# Nanobody recognition of Trichogramma odorant-binding protein 1

The target was odorant-binding protein 1 from Trichogramma.

Target sequence: MKLKVSGSIMFILSIYLLNVQCAKMSLEELKKMVKPISSTCKKKNNVPEDLLLASYSGVFAREKSLMCYYRCLATMLKVMNKQGQFSLDKMFAQVDLLVVEELAPRIKEIAKDCYDSTPKVDDACEYTYDLVVCAYNIDSSLSVLSR

Starting nanobody, numbered sequentially along the chain: QVQLVESGGGSVQAGGSLRLSCAASGNIYYLNALGWFRQAPGKEREGVAALILNAGLTYYADSVKGRFTVSLDNAKNTVYLQMNSLKPEDTALYYCAAARGINVDYVFRLEQWDYWGQGTQVTVSA

Predicted starting complex, target first:
Amino acid sequence: MKLKVSGSIMFILSIYLLNVQCAKMSLEELKKMVKPISSTCKKKNNVPEDLLLASYSGVFAREKSLMCYYRCLATMLKVMNKQGQFSLDKMFAQVDLLVVEELAPRIKEIAKDCYDSTPKVDDACEYTYDLVVCAYNIDSSLSVLSR
Amino acid sequence: QVQLVESGGGSVQAGGSLRLSCAASGNIYYLNALGWFRQAPGKEREGVAALILNAGLTYYADSVKGRFTVSLDNAKNTVYLQMNSLKPEDTALYYCAAARGINVDYVFRLEQWDYWGQGTQVTVSA
Repeated sequence: MKLKVSGSIMFILSIYLLNVQCAKMSLEELKKMVKPISSTCKKKNNVPEDLLLASYSGVFAREKSLMCYYRCLATMLKVMNKQGQFSLDKMFAQVDLLVVEELAPRIKEIAKDCYDSTPKVDDACEYTYDLVVCAYNIDSSLSVLSR
Repeated sequence: QVQLVESGGGSVQAGGSLRLSCAASGNIYYLNALGWFRQAPGKEREGVAALILNAGLTYYADSVKGRFTVSLDNAKNTVYLQMNSLKPEDTALYYCAAARGINVDYVFRLEQWDYWGQGTQVTVSA
């Protein structure tokens, strides 16, 4: 008598459904995902601790180390390429891939508003910094960078 | 571009009060701070008060602490300077300024302030 295949199919379907359901992150899960990236970019750019801590509460020093820290984050999150070019399409794709549907539309709206209103400058560190400050000023509650 | 337009200056006797306003307009989403500076004849421009947007932190020159208050009306994108107990030494041209980023260890360092208004005169007579 053959072993019933229904048990194996139910197990495979369970694994498949779990993978689909766990594809997207809440704000708190995004904060946790970003922490090791933040630590890497802080070390790479020699960011003074006091400047980084101040930025978590909306005090943004216009210092090269902090500006390039934001560029590093954007590059590692794949919304900016190694040549320092920001892509709104890549930002939208990353948000749709990673972020729960209840947050994604608002994050994309902010990203588009800041992309449209922020003057383009050649220095990618400065440009990324300006985008971060813009986004924070529109809605600081959605910042994924924290203590 | 960011535009800053001051108003509310005038003449007052010592001990009086004035309220200055500064309306900010244009691409204001990437500003981090708004502030007030002043320049008396023959003196260098000096910081008076600053407000860090979104953090709600305020900073004051020692000479004005307890007498001046900076505040923000987000709905109107307008920063105010309430000046009480005015002294003849407060006589100056008062400037509104805005910064795209600020290191609070040296809040009033002029190089941090990217945009400036035209100024409004305050005259305090004895």

All structures and binding changes were computed rather than measured, and reflect how a predictive model judged each variant's interface.

## 1. I52L+N54Y+G101R

I52L+N54Y+G101R was predicted to destabilize the complex greatly. In the starting design, binder Ile52 lay against target Val59, while binder Asn54 touched target Tyr136 and hydrogen-bonded to Asn137. Binder Gly101 only grazed the surface. Bulky replacements at 54 and 101 may have crowded the interface, but the candidate had no reliable binding geometry from which to single out a cause.

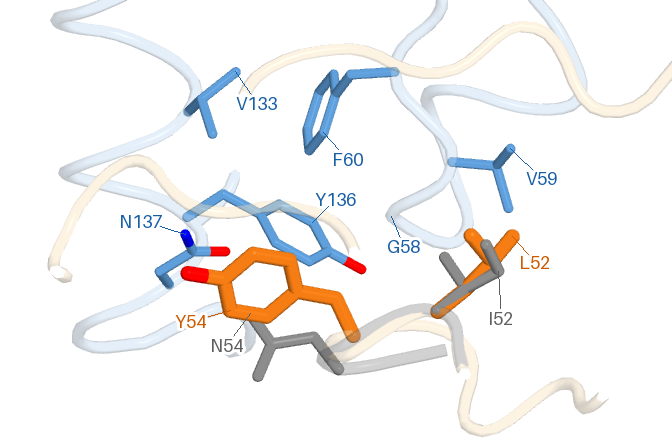
N54Y and I52L overlaid on the earlier pose, with old side chains gray, new ones orange, and target residues including Val59, Tyr136 and Asn137 blue. In every panel, a dashed line is a polar contact in that particular model; a bond that most other predictions lack is treated as absent in the text.

## 2. Y29S

Y29S was expected to reduce affinity sharply. Tyr29, in the binder's CDR1 loop, had rested on target Cys134 and Ile138, with its backbone hydrogen-bonded to Asn137. The serine variant could not be placed with confidence. Serine can offer the same backbone bond but cannot cover a hydrophobic patch, so the missing ring was the likely cause.

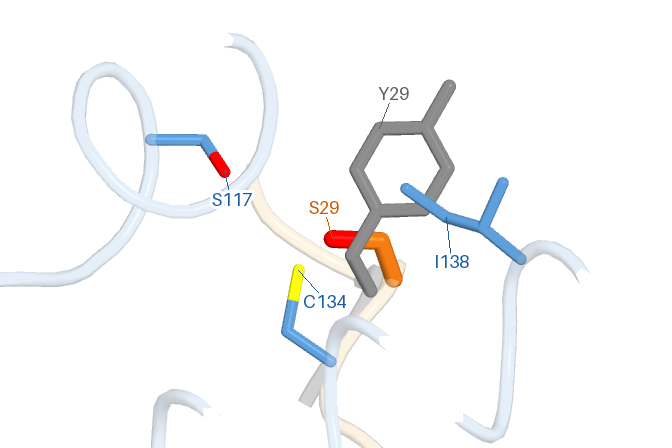
Y29S superimposed on the earlier pose beside target Ser117, Cys134 and Ile138.

## 3. G101L

G101L was computed to be strongly unfavorable. Gly101, in the binder's CDR3 loop, had only brushed target Phe60, Arg62 and Tyr129, yet leucine left the binding mode uncertain. Light contact need not mean spare room: glycine probably allowed a close approach, or a backbone shape that leucine could not easily adopt.

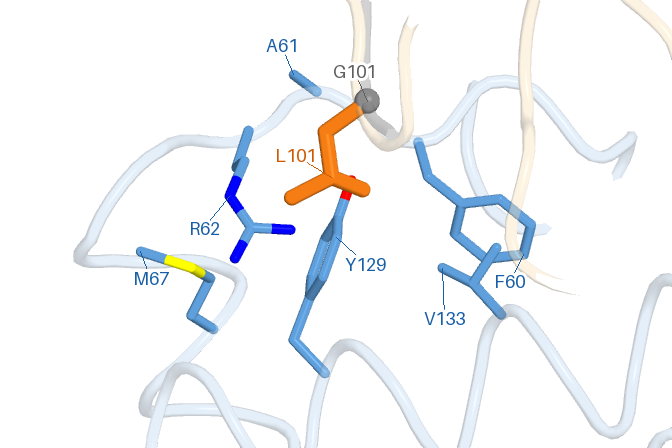
G101L laid onto the earlier pose among target Phe60, Arg62 and Tyr129.

## 4. Y29W+N32M+N54S

The candidate carrying Y29W+N32M+N54S was expected to be a much weaker binder. Binder Asn32 had hydrogen-bonded to the backbone of target Gly58 and Phe60, a role methionine could not readily fill. Tryptophan enlarged the ring facing target Cys134 and Ile138, and serine shortened the side chain reaching Asn137. No dependable complex emerged, and the effects could not be separated.

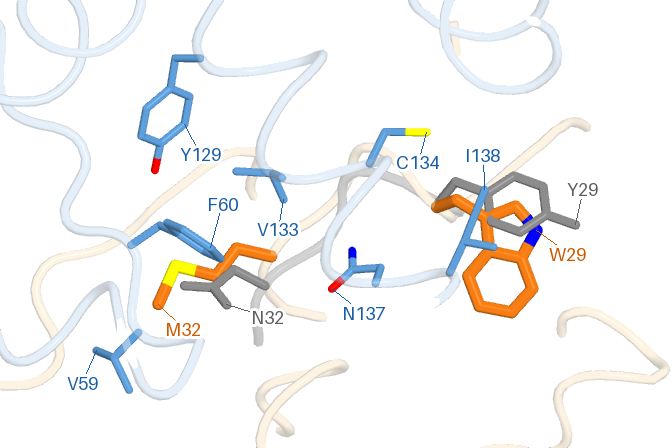
Y29W and N32M with target Phe60, Val133, Cys134 and Ile138.

## 5. L31A+L57Y+N103V

A large reduction in affinity was expected from L31A+L57Y+N103V. Binder Leu31 had bonded to target Asn137 through its backbone, binder Leu57 had skimmed target Val59, and binder Asn103 had leaned on target Ala61. The candidate's position on the target was unresolved, and these modest contacts did not explain why.

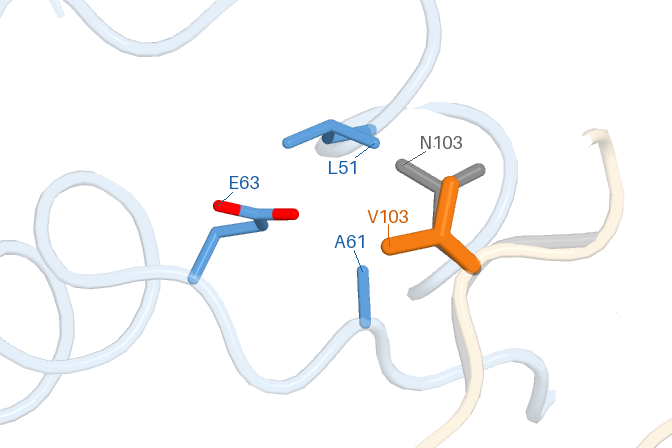
N103V overlaid on the earlier pose near target Leu51, Ala61 and Glu63.

## 6. N27D+Y30W+N32K

N27D+Y30W+N32K was predicted to destabilize the complex severely. Binder Asn27 had hydrogen-bonded to the backbone of target Ser117, and binder Tyr30 had lain against target Pro119. The candidate found no convincing fit. Aspartate lacks asparagine's hydrogen-bond donor, tryptophan needs extra room, and lysine would bring a charge beside target Phe60; any of these could have contributed.

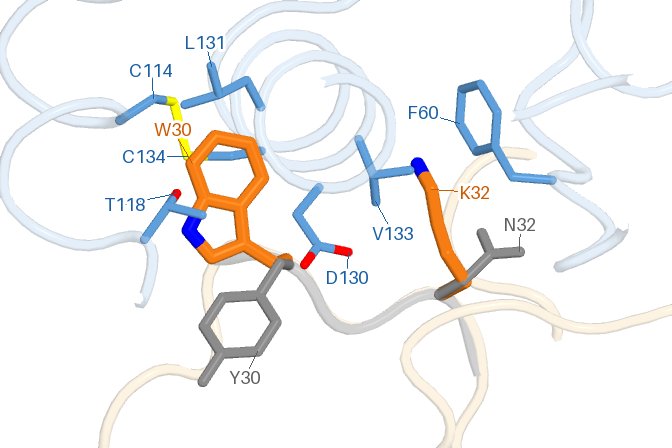
Y30W and N32K on the earlier pose, with target Phe60, Thr118, Asp130 and Val133.

## 7. Y29F+N54V+A55E

Y29F+N54V+A55E was computed to be highly unfavorable. Phenylalanine kept the ring facing target Cys134 and Ile138 but lacked the hydroxyl. Valine could not reproduce the side-chain hydrogen bond to target Asn137, and glutamate added charge where alanine had grazed target Ser57, Gly58 and Val59. Without a trustworthy structure, the loss could not be assigned to one substitution.

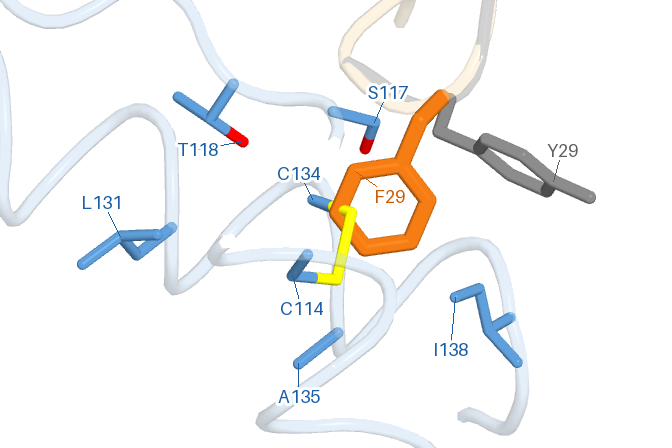
Y29F superimposed on the earlier pose near target Ser117, Cys134 and Ile138.

## 8. Y106D

Y106D was expected to leave affinity essentially unchanged. Binder Tyr106 had hydrogen-bonded to target Glu63, whereas aspartate made no persistent contact. The bond apparently contributed little, perhaps because water could satisfy both partners equally well. The substitution was not kept, and the starting sequence remained the best design so far.

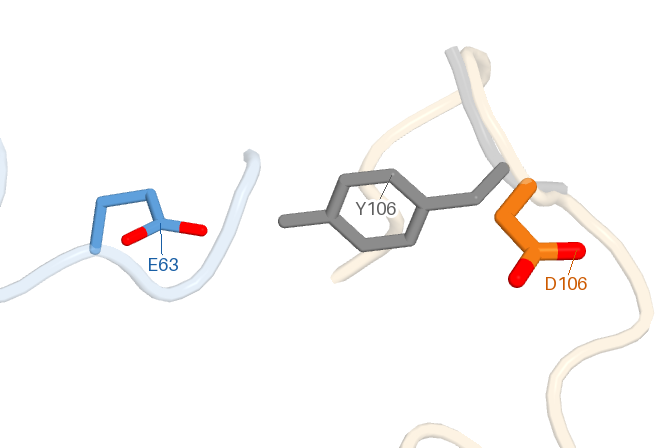
Y106D beside target Glu63.

## 9. N54G

N54G was predicted to stabilize the complex. Binder Asn54, in CDR2, had packed against target Tyr136 and Asn137 and hydrogen-bonded to the latter; glycine bonded to Asn137 through its backbone instead. Binder Tyr29, Tyr30 and Ala55 gained packing against target Asn137, Thr118 and Gly58, respectively.

Binder Asn32 lost its bond to target Gly58, but binder Asp105 no longer sat near the like-charged target Asp50. Removing the side chain probably let the loops settle closer to the target helix. This candidate became the best design so far.

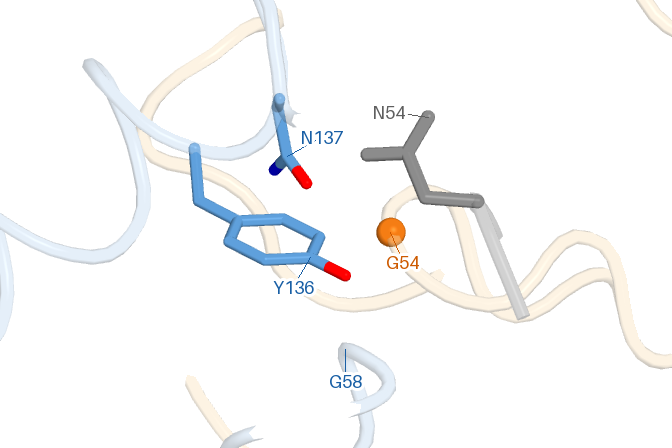
N54G with target Gly58, Tyr136 and Asn137.

## 10. Y30T+G54I+R100P

With Y30T+G54I+R100P, the nanobody was expected to be a far weaker binder. Threonine removed the ring lying on target Thr118 and Pro119, and isoleucine added bulk where glycine had approached Asn137. Proline ended a like-charge pairing with target Arg62, but also removed the side chain packed there and would restrict the loop's backbone. No clear binding mode survived the combination.

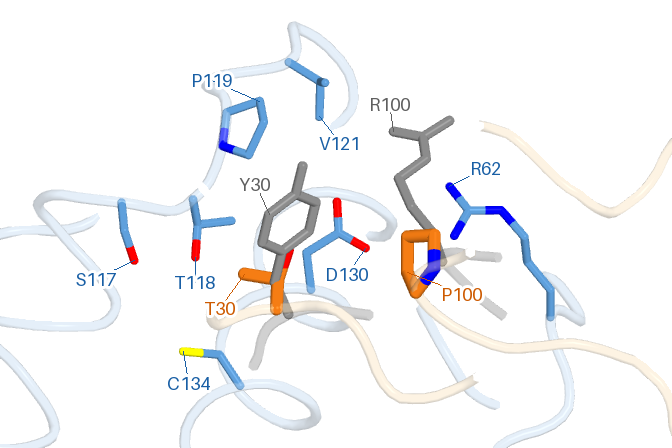
Y30T and R100P laid onto the earlier pose near target Arg62, Thr118 and Pro119.

## 11. Y29F+R100Y+I102V

Y29F+R100Y+I102V was expected to reduce affinity greatly. Binder Tyr29 had contacted target Cys134, Asn137 and Ile138, binder Arg100 had lain against target Arg62, and binder Ile102 had paired backbone to backbone with target Phe60. The new complex was poorly defined. This second loss involving Y29F suggested a role for the hydroxyl, although that substitution was never tested alone.

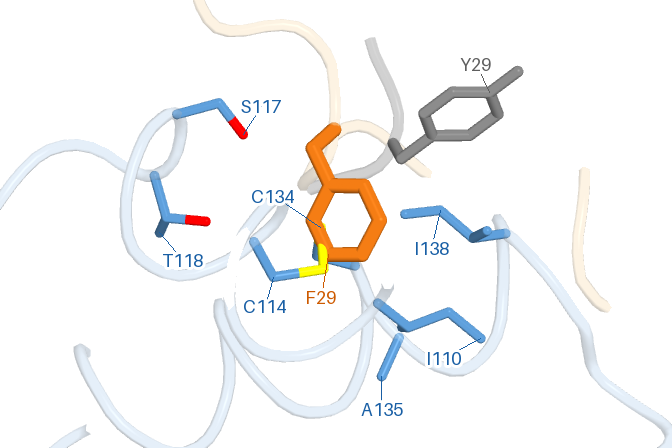
Y29F on the earlier pose, with target Cys114, Ser117, Cys134 and Ile138.

## 12. Y29D+N32D+G101R

Severe destabilization was predicted for Y29D+N32D+G101R. One aspartate replaced the ring on target Cys134 and Ile138, another replaced the amide bonded to the backbone of Phe60, and arginine took the place of a glycine. Burying charges against largely nonpolar surfaces is costly, which may explain why no reliable arrangement was found.

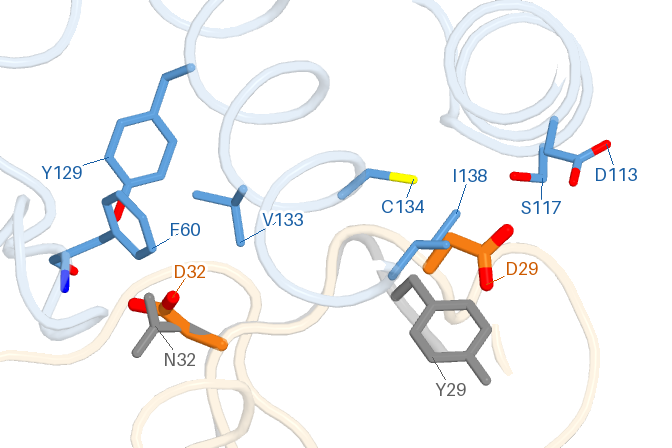
Y29D and N32D overlaid on the earlier pose near target Phe60, Val133, Cys134 and Ile138.

## 13. Y29N+R100Y+Y115L

Y29N+R100Y+Y115L was computed to be very unfavorable. Binder Arg100 had touched target Arg62, whereas binder Tyr115 had made no lasting contact. The candidate could not be positioned reliably. As with Y29S, uncovering target Cys134 and Ile138 was a plausible cause, though the other substitutions may have added to the loss.

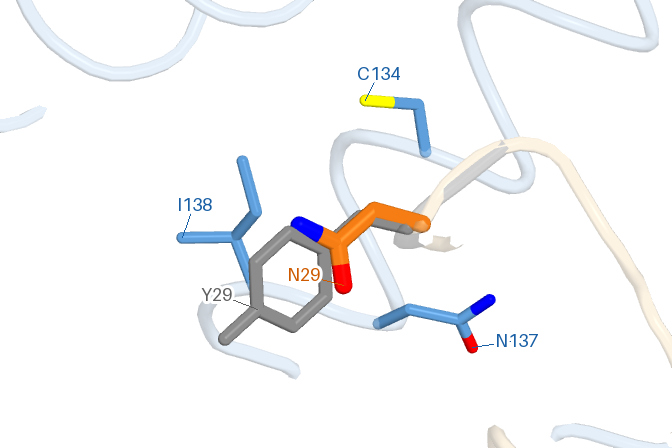
Y29N beside target Cys134, Asn137 and Ile138.

## 14. A55Q

A55Q was expected to yield a much weaker binder. The methyl group of binder Ala55 had fitted against target Gly58, and with glutamine the binding geometry became uncertain. The longer, polar side chain may have been hard to accommodate with the neighboring loops as they stood in this design.

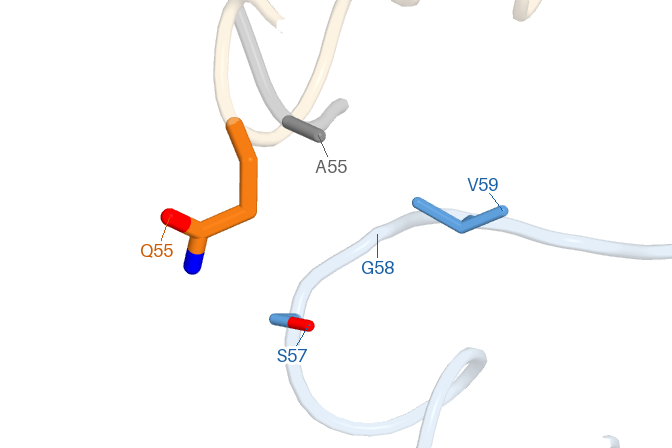
A55Q with target Ser57, Gly58 and Val59.

## 15. N27E+Y30N+I102V

N27E+Y30N+I102V was predicted to destabilize the complex greatly. Binder Asn27 had packed against and hydrogen-bonded to target Ser117, while binder Tyr30 had covered target Thr118 and Pro119. Valine could in principle retain the backbone bond to target Phe60, making the CDR1 substitutions plausible causes. However, no credible structure emerged, and I102V had also appeared in an earlier unfavorable candidate.

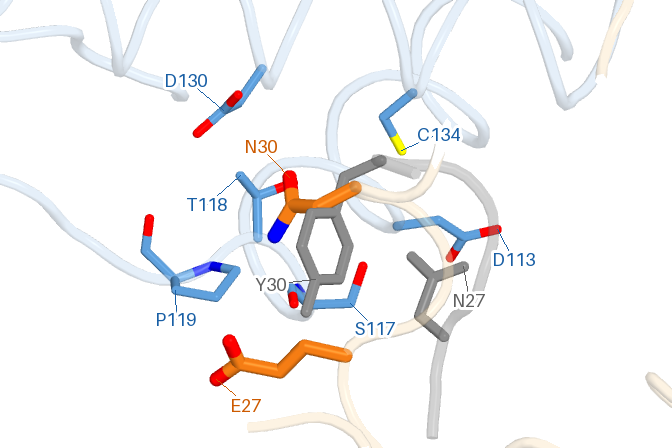
Y30N and N27E superimposed on the earlier pose near target Ser117, Thr118 and Pro119.

## 16. Y30M

Y30M was expected to reduce affinity. Methionine preserved the contact with target Pro119 but not with Thr118. Binder Tyr29 lost its packing on target Asn137, binder Gly54 its bond to that residue, and binder Ala55 its contact with target Gly58. Binder Asp105 again approached target Asp50.

New contacts from binder Asn27 to target Pro119 and from binder Asn32 to target Gly58 did not compensate. The flexible side chain seemed to shift the fit, undoing much of what N54G had brought.

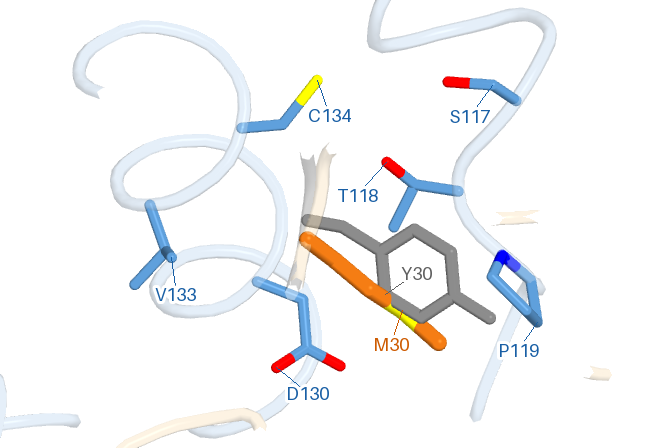
Y30M near target Thr118, Pro119 and Asp130.

## 17. Y30R+L31F+A55Q

Y30R+L31F+A55Q was expected to enhance affinity. Binder Arg30 kept the contact with target Pro119 but not Thr118, and binder Phe31 retained the backbone bond to target Asn137. Where alanine had touched target Gly58, binder Gln55 packed against target Ser57 and Tyr136 and hydrogen-bonded to the latter. Binder Asn32 also regained its bond to the backbone of target Gly58.

Because A55Q alone had been computed to be strongly unfavorable, one or both CDR1 substitutions probably helped glutamine reach these partners. All three were carried into the new best design so far.

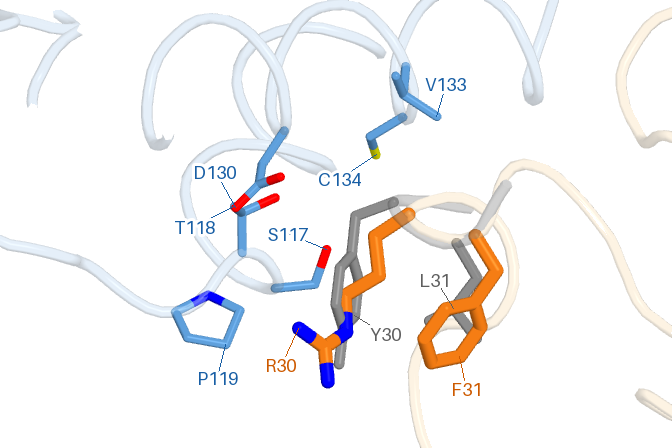
Y30R and L31F with target Thr118, Pro119, Asp130 and Val133.

## 18. R30Y+N32V+L53I

R30Y+N32V+L53I was computed to be strongly favorable. The restored binder Tyr30 lay against target Asp130 as well as Pro119. Binder Val32 gave up asparagine's hydrogen bonds to target Gly58 and Phe60, but kept the packing on Phe60 and added Val133, a nonpolar pair suited to a compact hydrophobic side chain. Binder Ile53 touched target Asn137, as leucine had.

Elsewhere, binder Asn27 gained a bond to the backbone of target Ser117, the backbone of binder Arg100 bonded to target Tyr129, and binder Ile102 met target Val59. Better CDR1 packing may have seated CDR3 more closely, although no substitution was isolated. All three were kept.

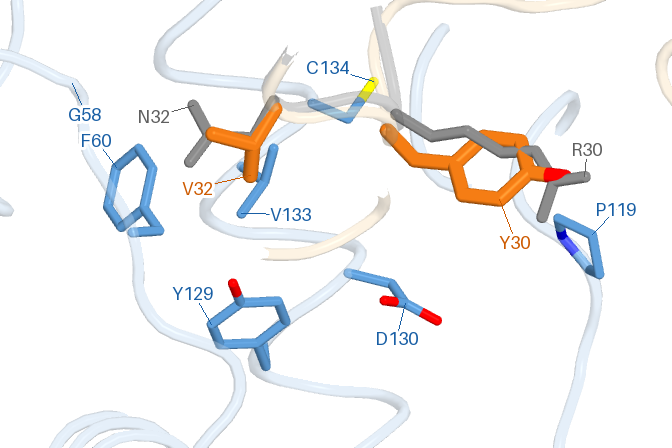
N32V and R30Y with target Phe60, Pro119, Asp130 and Val133.

## The final design and what the target favors

Candidate 18 was the best overall and was expected to be a far stronger binder than the starting nanobody, from which it differed by L31F+N32V+L53I+N54G+A55Q.

Final sequence: QVQLVESGGGSVQAGGSLRLSCAASGNIYYFVALGWFRQAPGKEREGVAALIIGQGLTYYADSVKGRFTVSLDNAKNTVYLQMNSLKPEDTALYYCAAARGINVDYVFRLEQWDYWGQGTQVTVSA

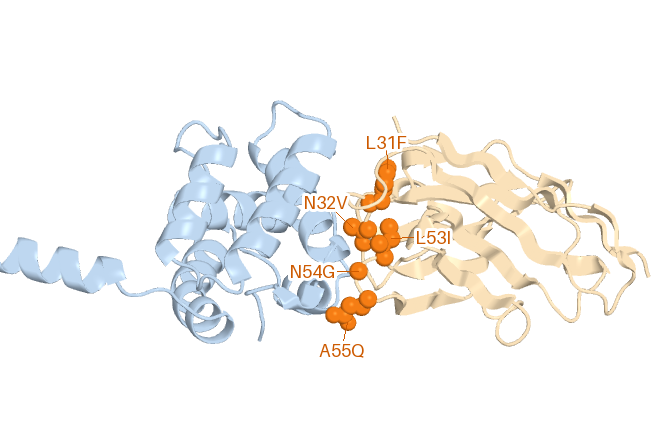
The whole final complex, with the target pale blue, the binder pale orange and side chains that differ from the start as orange spheres.

The predictions favored a binder spanning the target's helical surface from Tyr129 to Ile138 and the loops around Phe60 and Pro119. In CDR1, they favored tyrosine at 29 over target Cys134 and Ile138, and tyrosine at 30 over Pro119 and Asp130. The best combination also had asparagine at 27 bonding to target Ser117 and a compact, nonpolar valine at 32 against Phe60 and Val133.

Target Asn137 was a hub for backbone hydrogen bonds from binder positions 29, 31 and 54, with glycine preferred at 54 and isoleucine packed alongside at 53. Glutamine at 55 was favored only together with changes in CDR1. In CDR3, the favored designs kept Gly101 between Arg100 and Ile102, whose backbones bonded to the target in the final complex, while Tyr106 appeared dispensable.

The predictions argued against losing the ring at binder position 29 or adding bulk at 101. Less certainly, since the evidence came from combined substitutions, they also disfavored charge at 32 and bulky side chains at 54.